# Nanobody mutations at the surface of a Bacillaceae acyl-carrier protein

The target was an acyl-carrier protein from Bacillaceae, possibly one domain of a larger protein. The site was a mostly helical surface with an adjoining loop, mixing hydrophobic and charged side chains.

Target sequence: MAVVIKEAIFTIFAEVLELEENEITFDFSKEEHSEWDSVNSLRLFTNIEEELDVRLDMNAFMNAATIREVVALVEAQQA

Starting nanobody (VHH): QVQLQESGGGLVQAGGSLRLSCAASGRPLSEFDVGWFRQAPGKEREFVAAVVASTGSTYNADSVKGRFTISRDNAKNTVSLQMNSLKPEDTAVYYCAAIRGDRRLGILEDYWGQGTQVTVSS

Computed backbone of the complex, before any changes:
Amino acid sequence: MAVVIKEAIFTIFAEVLELEENEITFDFSKEEHSEWDSVNSLRLFTNIEEELDVRLDMNAFMNAATIREVVALVEAQQA
Amino acid sequence: QVQLQESGGGLVQAGGSLRLSCAASGRPLSEFDVGWFRQAPGKEREFVAAVVASTGSTYNADSVKGRFTISRDNAKNTVSLQMNSLKPEDTAVYYCAAIRGDRRLGILEDYWGQGTQVTVSS
């Protein structure tokens, strides 16, 4: 079964940041959401790599400003 | 259970160097993403640097890039932070943390040390 990457990432963000799923969109940004802080960034990184079985560049991940950018990083790791 | 103990803090003049160490007992730090965080009085805790469990890759926050280096020694079960070119704004309590998550297994673990004070005088 193929996993829809954007749905998985939205679910991970909602759970790690302790937000409702309807608060999560592609335009969800670090600048506007204090919940996406540096501690939670490390938690998000860890959970995304483990659940989606991908290896991400940590510098690129930590510099991503929106969920759209995070999805793009994960999709780039697909064959 | 993981217990973390920071050491290496102290008072240093601006431009100086310190090396912090985070020693772990209970489980190997190689199982965790390990990060250094700092908190100055009246401020929120700030990310400083991290090393990834699976790859050994590192990340430094922009405020310390080029000055601080995180490293891991699996044989000693320690993670270190080499701090060079210290500035008064680096003054803070520094914490190490070991973080592991696996939502599929319901695991969200984070373990923290008690912190070590770093004070940089001008």

Residues are numbered sequentially along each chain, not by an antibody scheme. All structures and binding effects here were computed, and experiments might show something different.

At the start, the binder's framework residues Phe37 and Trp112 rested on target Val39. Binder Asp33 (CDR1) and Ala50 (CDR2) lay against target Leu42, and Asp33 also hydrogen-bonded to target Thr46. CDR3 supplied salt bridges. Each step put one mutation into the reference, the best design up to that point.

## CDR2 and the base of CDR3

Step 1 introduced p.Thr58Asp at a CDR2 position with no steady hold on the target. Predicted affinity was about the same, and the starting design remained the reference. The aspartate found no partner either, although binder Phe37 gained contact with target Leu42 and binder Ser54 hydrogen-bonded to target Arg55.

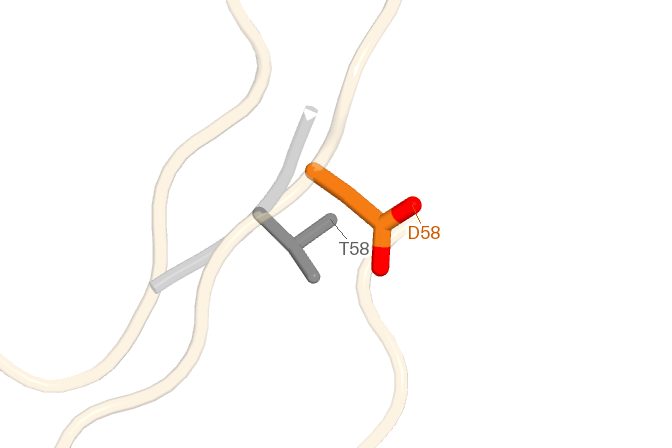
The binder's p.Thr58Asp, with the old side chain gray and the new one orange; target residues, blue in these close-ups, are too distant to be drawn. In every panel, a dashed line is a polar contact in that particular model; the text goes by what most predictions agree on, which may be fewer bonds.

In step 2, p.Asp110Thr replaced a CDR3 aspartate that lay against target Arg43 in a salt bridge. The reference stood, with no real change in predicted affinity. Threonine hydrogen-bonded to the same arginine, suggesting that a small neutral polar group could stand in for the charge.

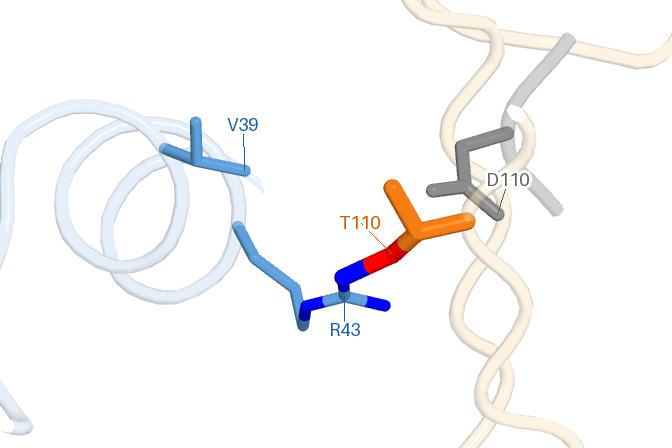
The binder's p.Asp110Thr beside target Val39 and Arg43.

Step 3 returned to the unengaged binder Thr58 with p.Thr58Ala. Predicted affinity held level, and the mutation was not kept. Alanine also stayed clear of the target, so this side chain probably mattered little. Elsewhere, binder Asp62 hydrogen-bonded to target Asn59.

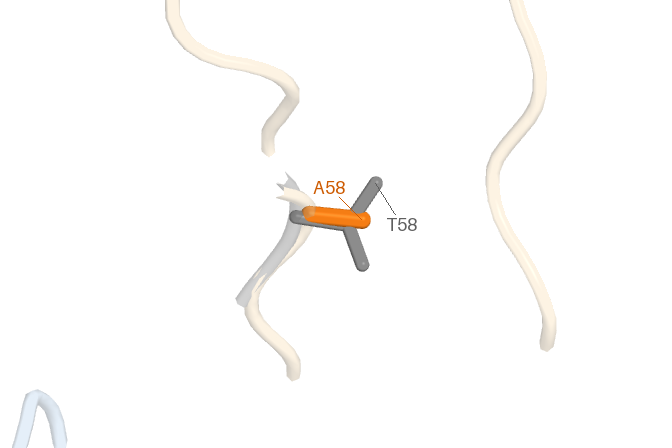
The binder's p.Thr58Ala, with the old binder overlaid on the new pose and no target residue near enough to draw.

Step 4, p.Asp110Phe, put an aromatic ring in place of the salt-bridge partner of target Arg43. Predicted affinity was far lower, and the reference was retained. The complex could not be modelled reliably, so new contacts were unknown. Phenylalanine is bulky and cannot hydrogen-bond as aspartate and threonine did, which may explain the loss.

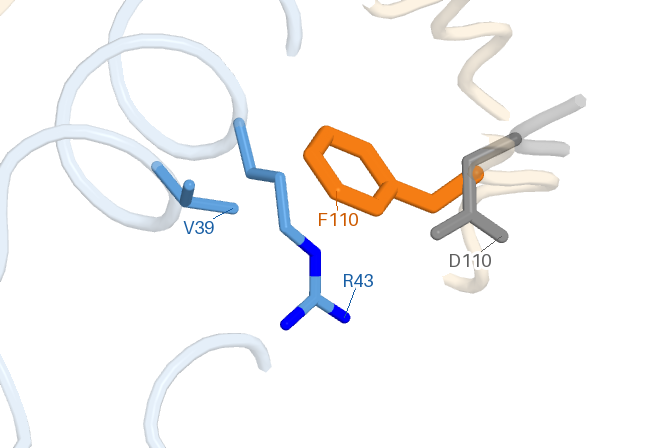
The binder's p.Asp110Phe with target Val39 and Arg43.

For step 5, p.Val52Met lengthened a CDR2 side chain that only grazed target Phe45 and Glu49. This left predicted affinity essentially unchanged and the reference in place. Methionine brushed target Phe45 and Met58, its extra reach apparently producing no firmer fit.

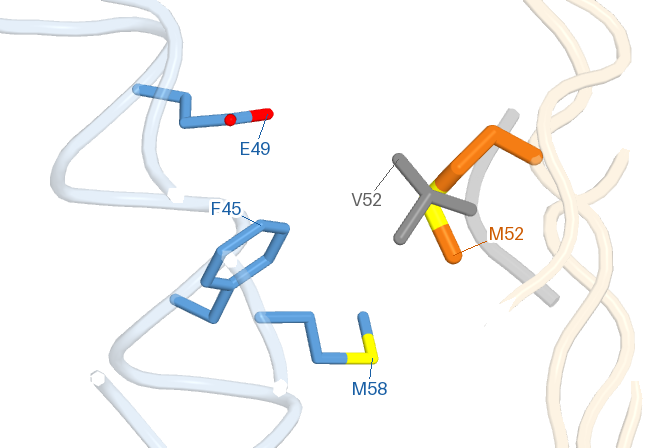
The binder's p.Val52Met near target Phe45, Glu49 and Met58.

## The CDR loops and the rim of the site

Step 6 made p.Arg104Asn in CDR3, where the arginine had faint contact with target Glu50 and Glu51. Predicted affinity was similar, so the reference stayed. Asparagine had no lasting partner, while binder Ser54 hydrogen-bonded to target Glu50 and binder Asp62 to target Asn59. The arginine seemed to contribute little in this pose.

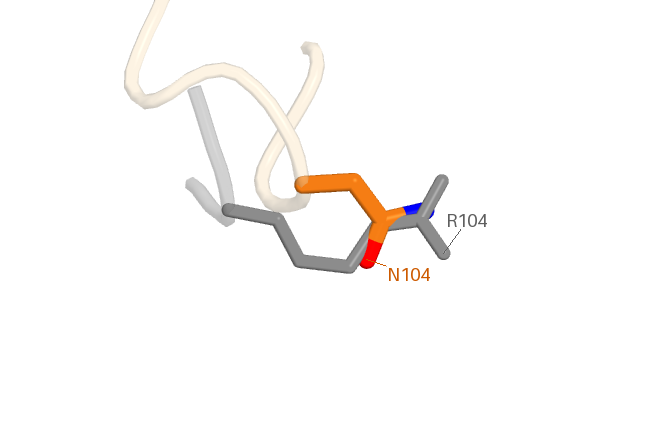
The binder's p.Arg104Asn, with the old binder superimposed on the new pose and no target residue within drawing range.

In step 7, p.Thr55Leu altered a CDR2 residue that just reached target Arg55. No appreciable shift in predicted affinity followed, and the mutation was dropped. Leucine settled against nothing, so its hydrophobic surface presumably went unused. Small gains elsewhere included binder Arg45 against target Val39.

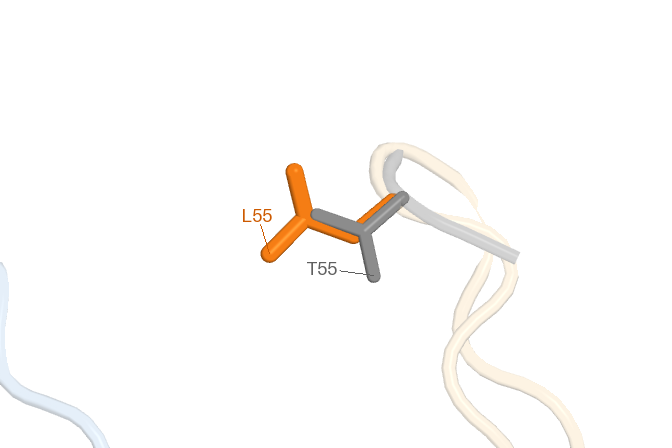
The binder's p.Thr55Leu, with the old binder laid over the new pose and no target residue close enough to show.

Step 8 tried p.Asp110Trp, again removing the salt bridge to target Arg43. The variant had lower predicted affinity and was set aside. As with phenylalanine, no trustworthy pose emerged. Taken together, the substitutions suggested that this position accepted small polar side chains but not large rings.

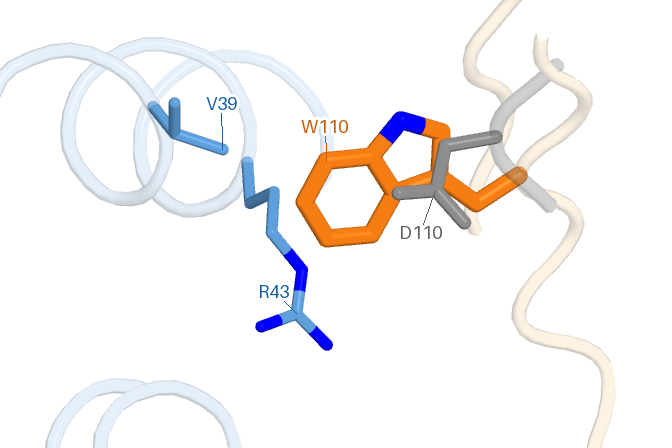
The binder's p.Asp110Trp alongside target Val39 and Arg43.

Step 9, p.Leu108Asp, placed a charge at a CDR3 position that had no regular contact with the target. Predicted affinity stayed about where it was, as did the reference. The aspartate formed no stable interaction, evidently not pairing with nearby target Arg43.

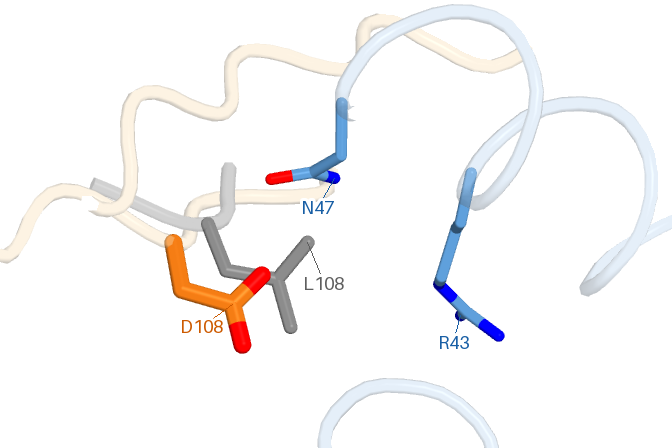
The binder's p.Leu108Asp with target Arg43 and Asn47.

With p.Arg103Lys, step 10 changed a CDR3 arginine that lay against target Ile12 and Glu15 and formed salt bridges to Glu15 and Glu51. Predicted affinity was comparable, and the reference was kept. Lysine held none of those contacts despite its positive charge. New hydrogen bonds from binder Asn60 and Asp62 to target Asn59 may have compensated.

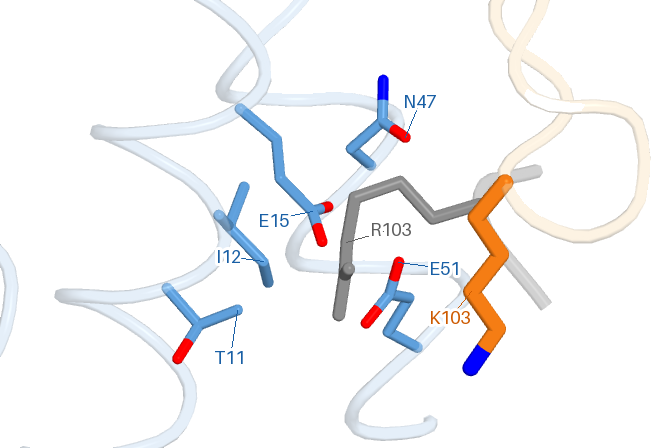
The binder's p.Arg103Lys among target Thr11, Ile12, Glu15, Asn47 and Glu51.

## Around target Phe45 and Met58

Step 11 introduced p.Val52Ala, shortening the CDR2 valine that skimmed target Phe45 and Glu49. Predicted affinity was far higher, and this design became the reference.

Although smaller, alanine nestled against target Phe45 and Met58. Binder Asp33 also reached Phe45, losing its hydrogen bond to target Thr46 and approaching the like-charged target Glu49, to which binder Ser54 now hydrogen-bonded. Valine and methionine had both made only glancing contact, so the likely explanation was that less bulk let CDR2 sit closer to this hydrophobic patch.

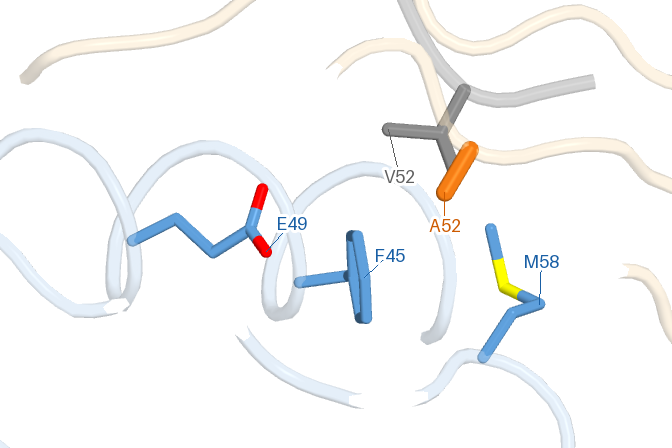
The binder's p.Val52Ala with target Phe45, Glu49 and Met58.

## CDR3 along target Thr46 to Glu51

Step 12 made p.Asp102Gly in the new reference. This CDR3 aspartate hydrogen-bonded through its backbone to target Asn47 and lay against target Glu50, despite their shared charge. Predicted affinity came out lower, and aspartate was retained. Glycine only grazed Asn47, and binder Arg103 lost contact with target Thr11 and Ile12, though binder Leu105 reached target Glu15. Added loop flexibility may have cost more than relieving the repulsion gained.

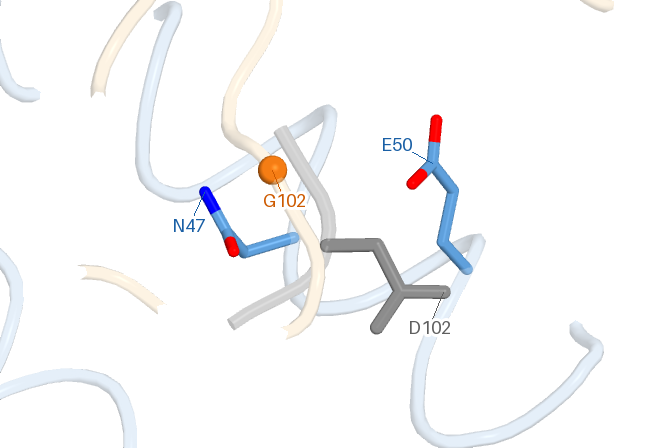
The binder's p.Asp102Gly next to target Asn47 and Glu50.

In step 13, p.Arg100Phe replaced a CDR3 residue in marginal contact with target Thr46. Lower predicted affinity left the reference unchanged. Phenylalanine touched Thr46 just as lightly, but backbone hydrogen bonds from binder Gly101 to Thr46 and from binder Asp102 to target Asn47 disappeared. Binder Asp33 regained its bond to Thr46. The effect was probably indirect, through the way the loop sat.

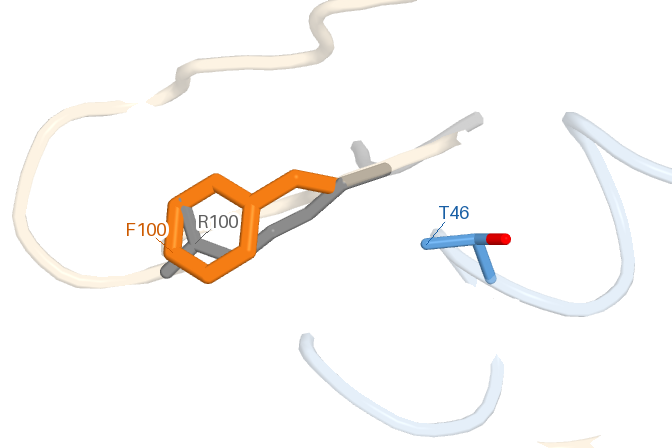
The binder's p.Arg100Phe near target Thr46.

Step 14, p.Gly101Arg, added a long side chain to the CDR3 glycine whose backbone hydrogen-bonded to target Thr46. Predicted affinity was lower than that of the reference, which stayed. The arginine hydrogen-bonded to target Asn47, lay against Glu50 and formed a salt bridge with Glu51. However, the backbone bond was gone, and binder Ala50, Ala52 and Thr55 lost contact with target Leu42, Met58 and Arg55, respectively. Making room for arginine seemingly disturbed the CDR2 fit.

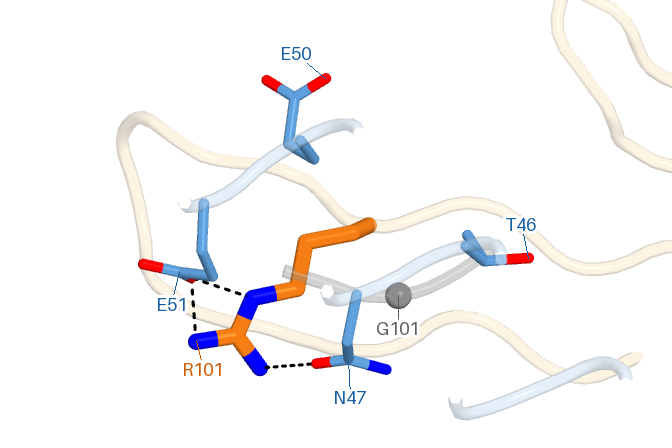
The binder's p.Gly101Arg with target Thr46, Asn47, Glu50 and Glu51.

Step 15 applied p.Leu108Ser to the CDR3 leucine, which still had no steady target partner. The result was higher predicted affinity and a new reference, carrying both Ala52 and Ser108. Serine did not engage the target either. Binder Gly101 gained a backbone-to-backbone hydrogen bond with target Asn47, while binder Asp102 lost its bond to Asn47 and binder Ala50 left target Leu42.

A subtle reseating of CDR3 was plausible, but the contacts did not settle the cause. Aspartate here had made no difference before p.Val52Ala, so removing leucine was not necessarily sufficient.

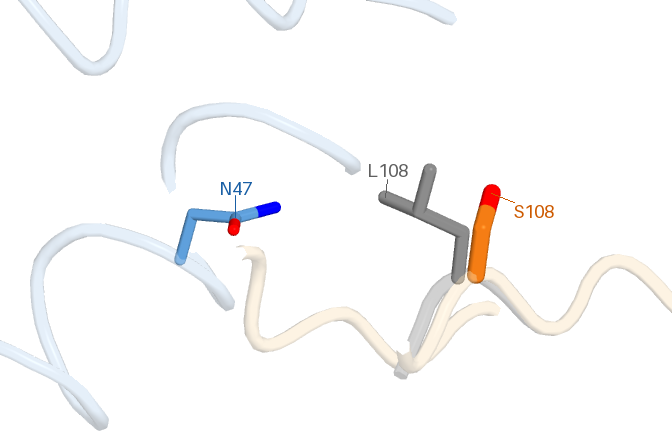
The binder's p.Leu108Ser near target Asn47.

Step 16 repeated p.Arg104Asn, with the arginine now hydrogen-bonded to the backbone of target Glu50 and resting against Glu51. This time predicted affinity was lower, and the mutation was discarded. Asparagine merely brushed target Asn47 and Glu51, and the backbone bond between binder Gly101 and Asn47 was lost. The contrast with step 6 suggested that the arginine mattered once the pose let it engage.

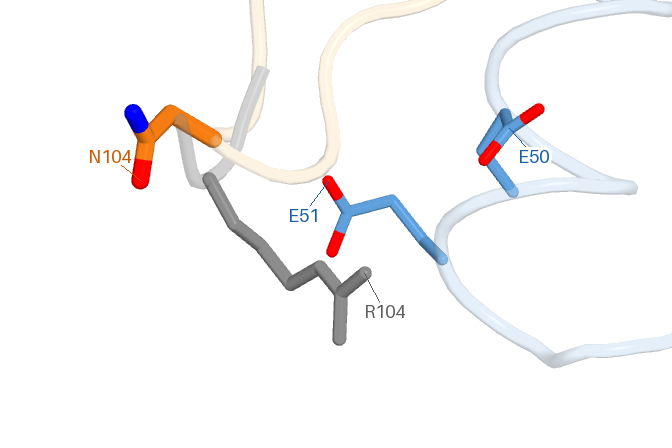
The binder's p.Arg104Asn beside target Glu50 and Glu51.

## The whole interface

The best design was the reference from step 15, combining p.Val52Ala and p.Leu108Ser. Its predicted affinity was far higher than that of the starting nanobody, and its interface was modelled with confidence.

Final sequence: QVQLQESGGGLVQAGGSLRLSCAASGRPLSEFDVGWFRQAPGKEREFVAAVAASTGSTYNADSVKGRFTISRDNAKNTVSLQMNSLKPEDTAVYYCAAIRGDRRLGISEDYWGQGTQVTVSS

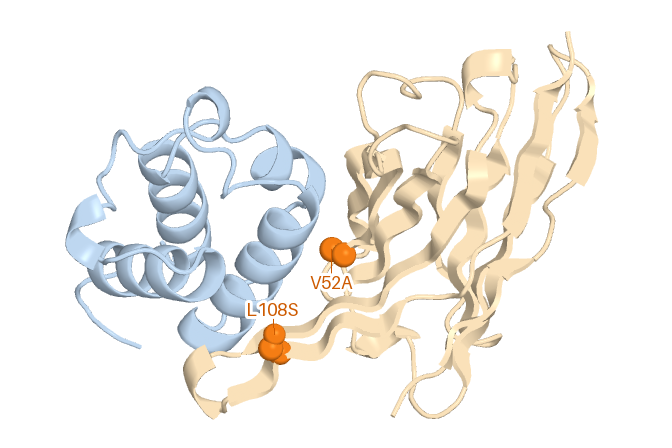
The final complex, with the target pale blue, the binder pale orange and the side chains that differ from the start as orange spheres.

The predictions favored a close fit over target Phe45 and Met58, with a very small side chain, alanine, at binder position 52. Binder Asp33, Ala50, Ser57 and Tyr59 also met Met58, while Ser54 hydrogen-bonded to target Glu49. Hydrophobic binder residues covered the neighboring surface, although none was varied: Phe37 and Trp112 on target Val39, Phe47 on target Ser38 and Met62, and Ile99 on target Leu42 and Arg43.

In CDR3, the models favored glycine at 101, whose backbone bonded to target Thr46 and Asn47, together with Arg100, Asp102 and Ser108. Binder Arg104 suited the edge formed by target Glu50 and Glu51. Binder Arg103 bridged target Glu15 and Glu51, though lysine was tolerated in the starting design. Opposite target Arg43, binder position 110 called for a small polar residue such as aspartate or threonine.

The predictions argued against aromatic rings at binder positions 100 and 110, glycine at 102, asparagine at 104 once CDR3 was engaged, and a new salt bridge from 101 that came at the expense of the close fit at target Met58.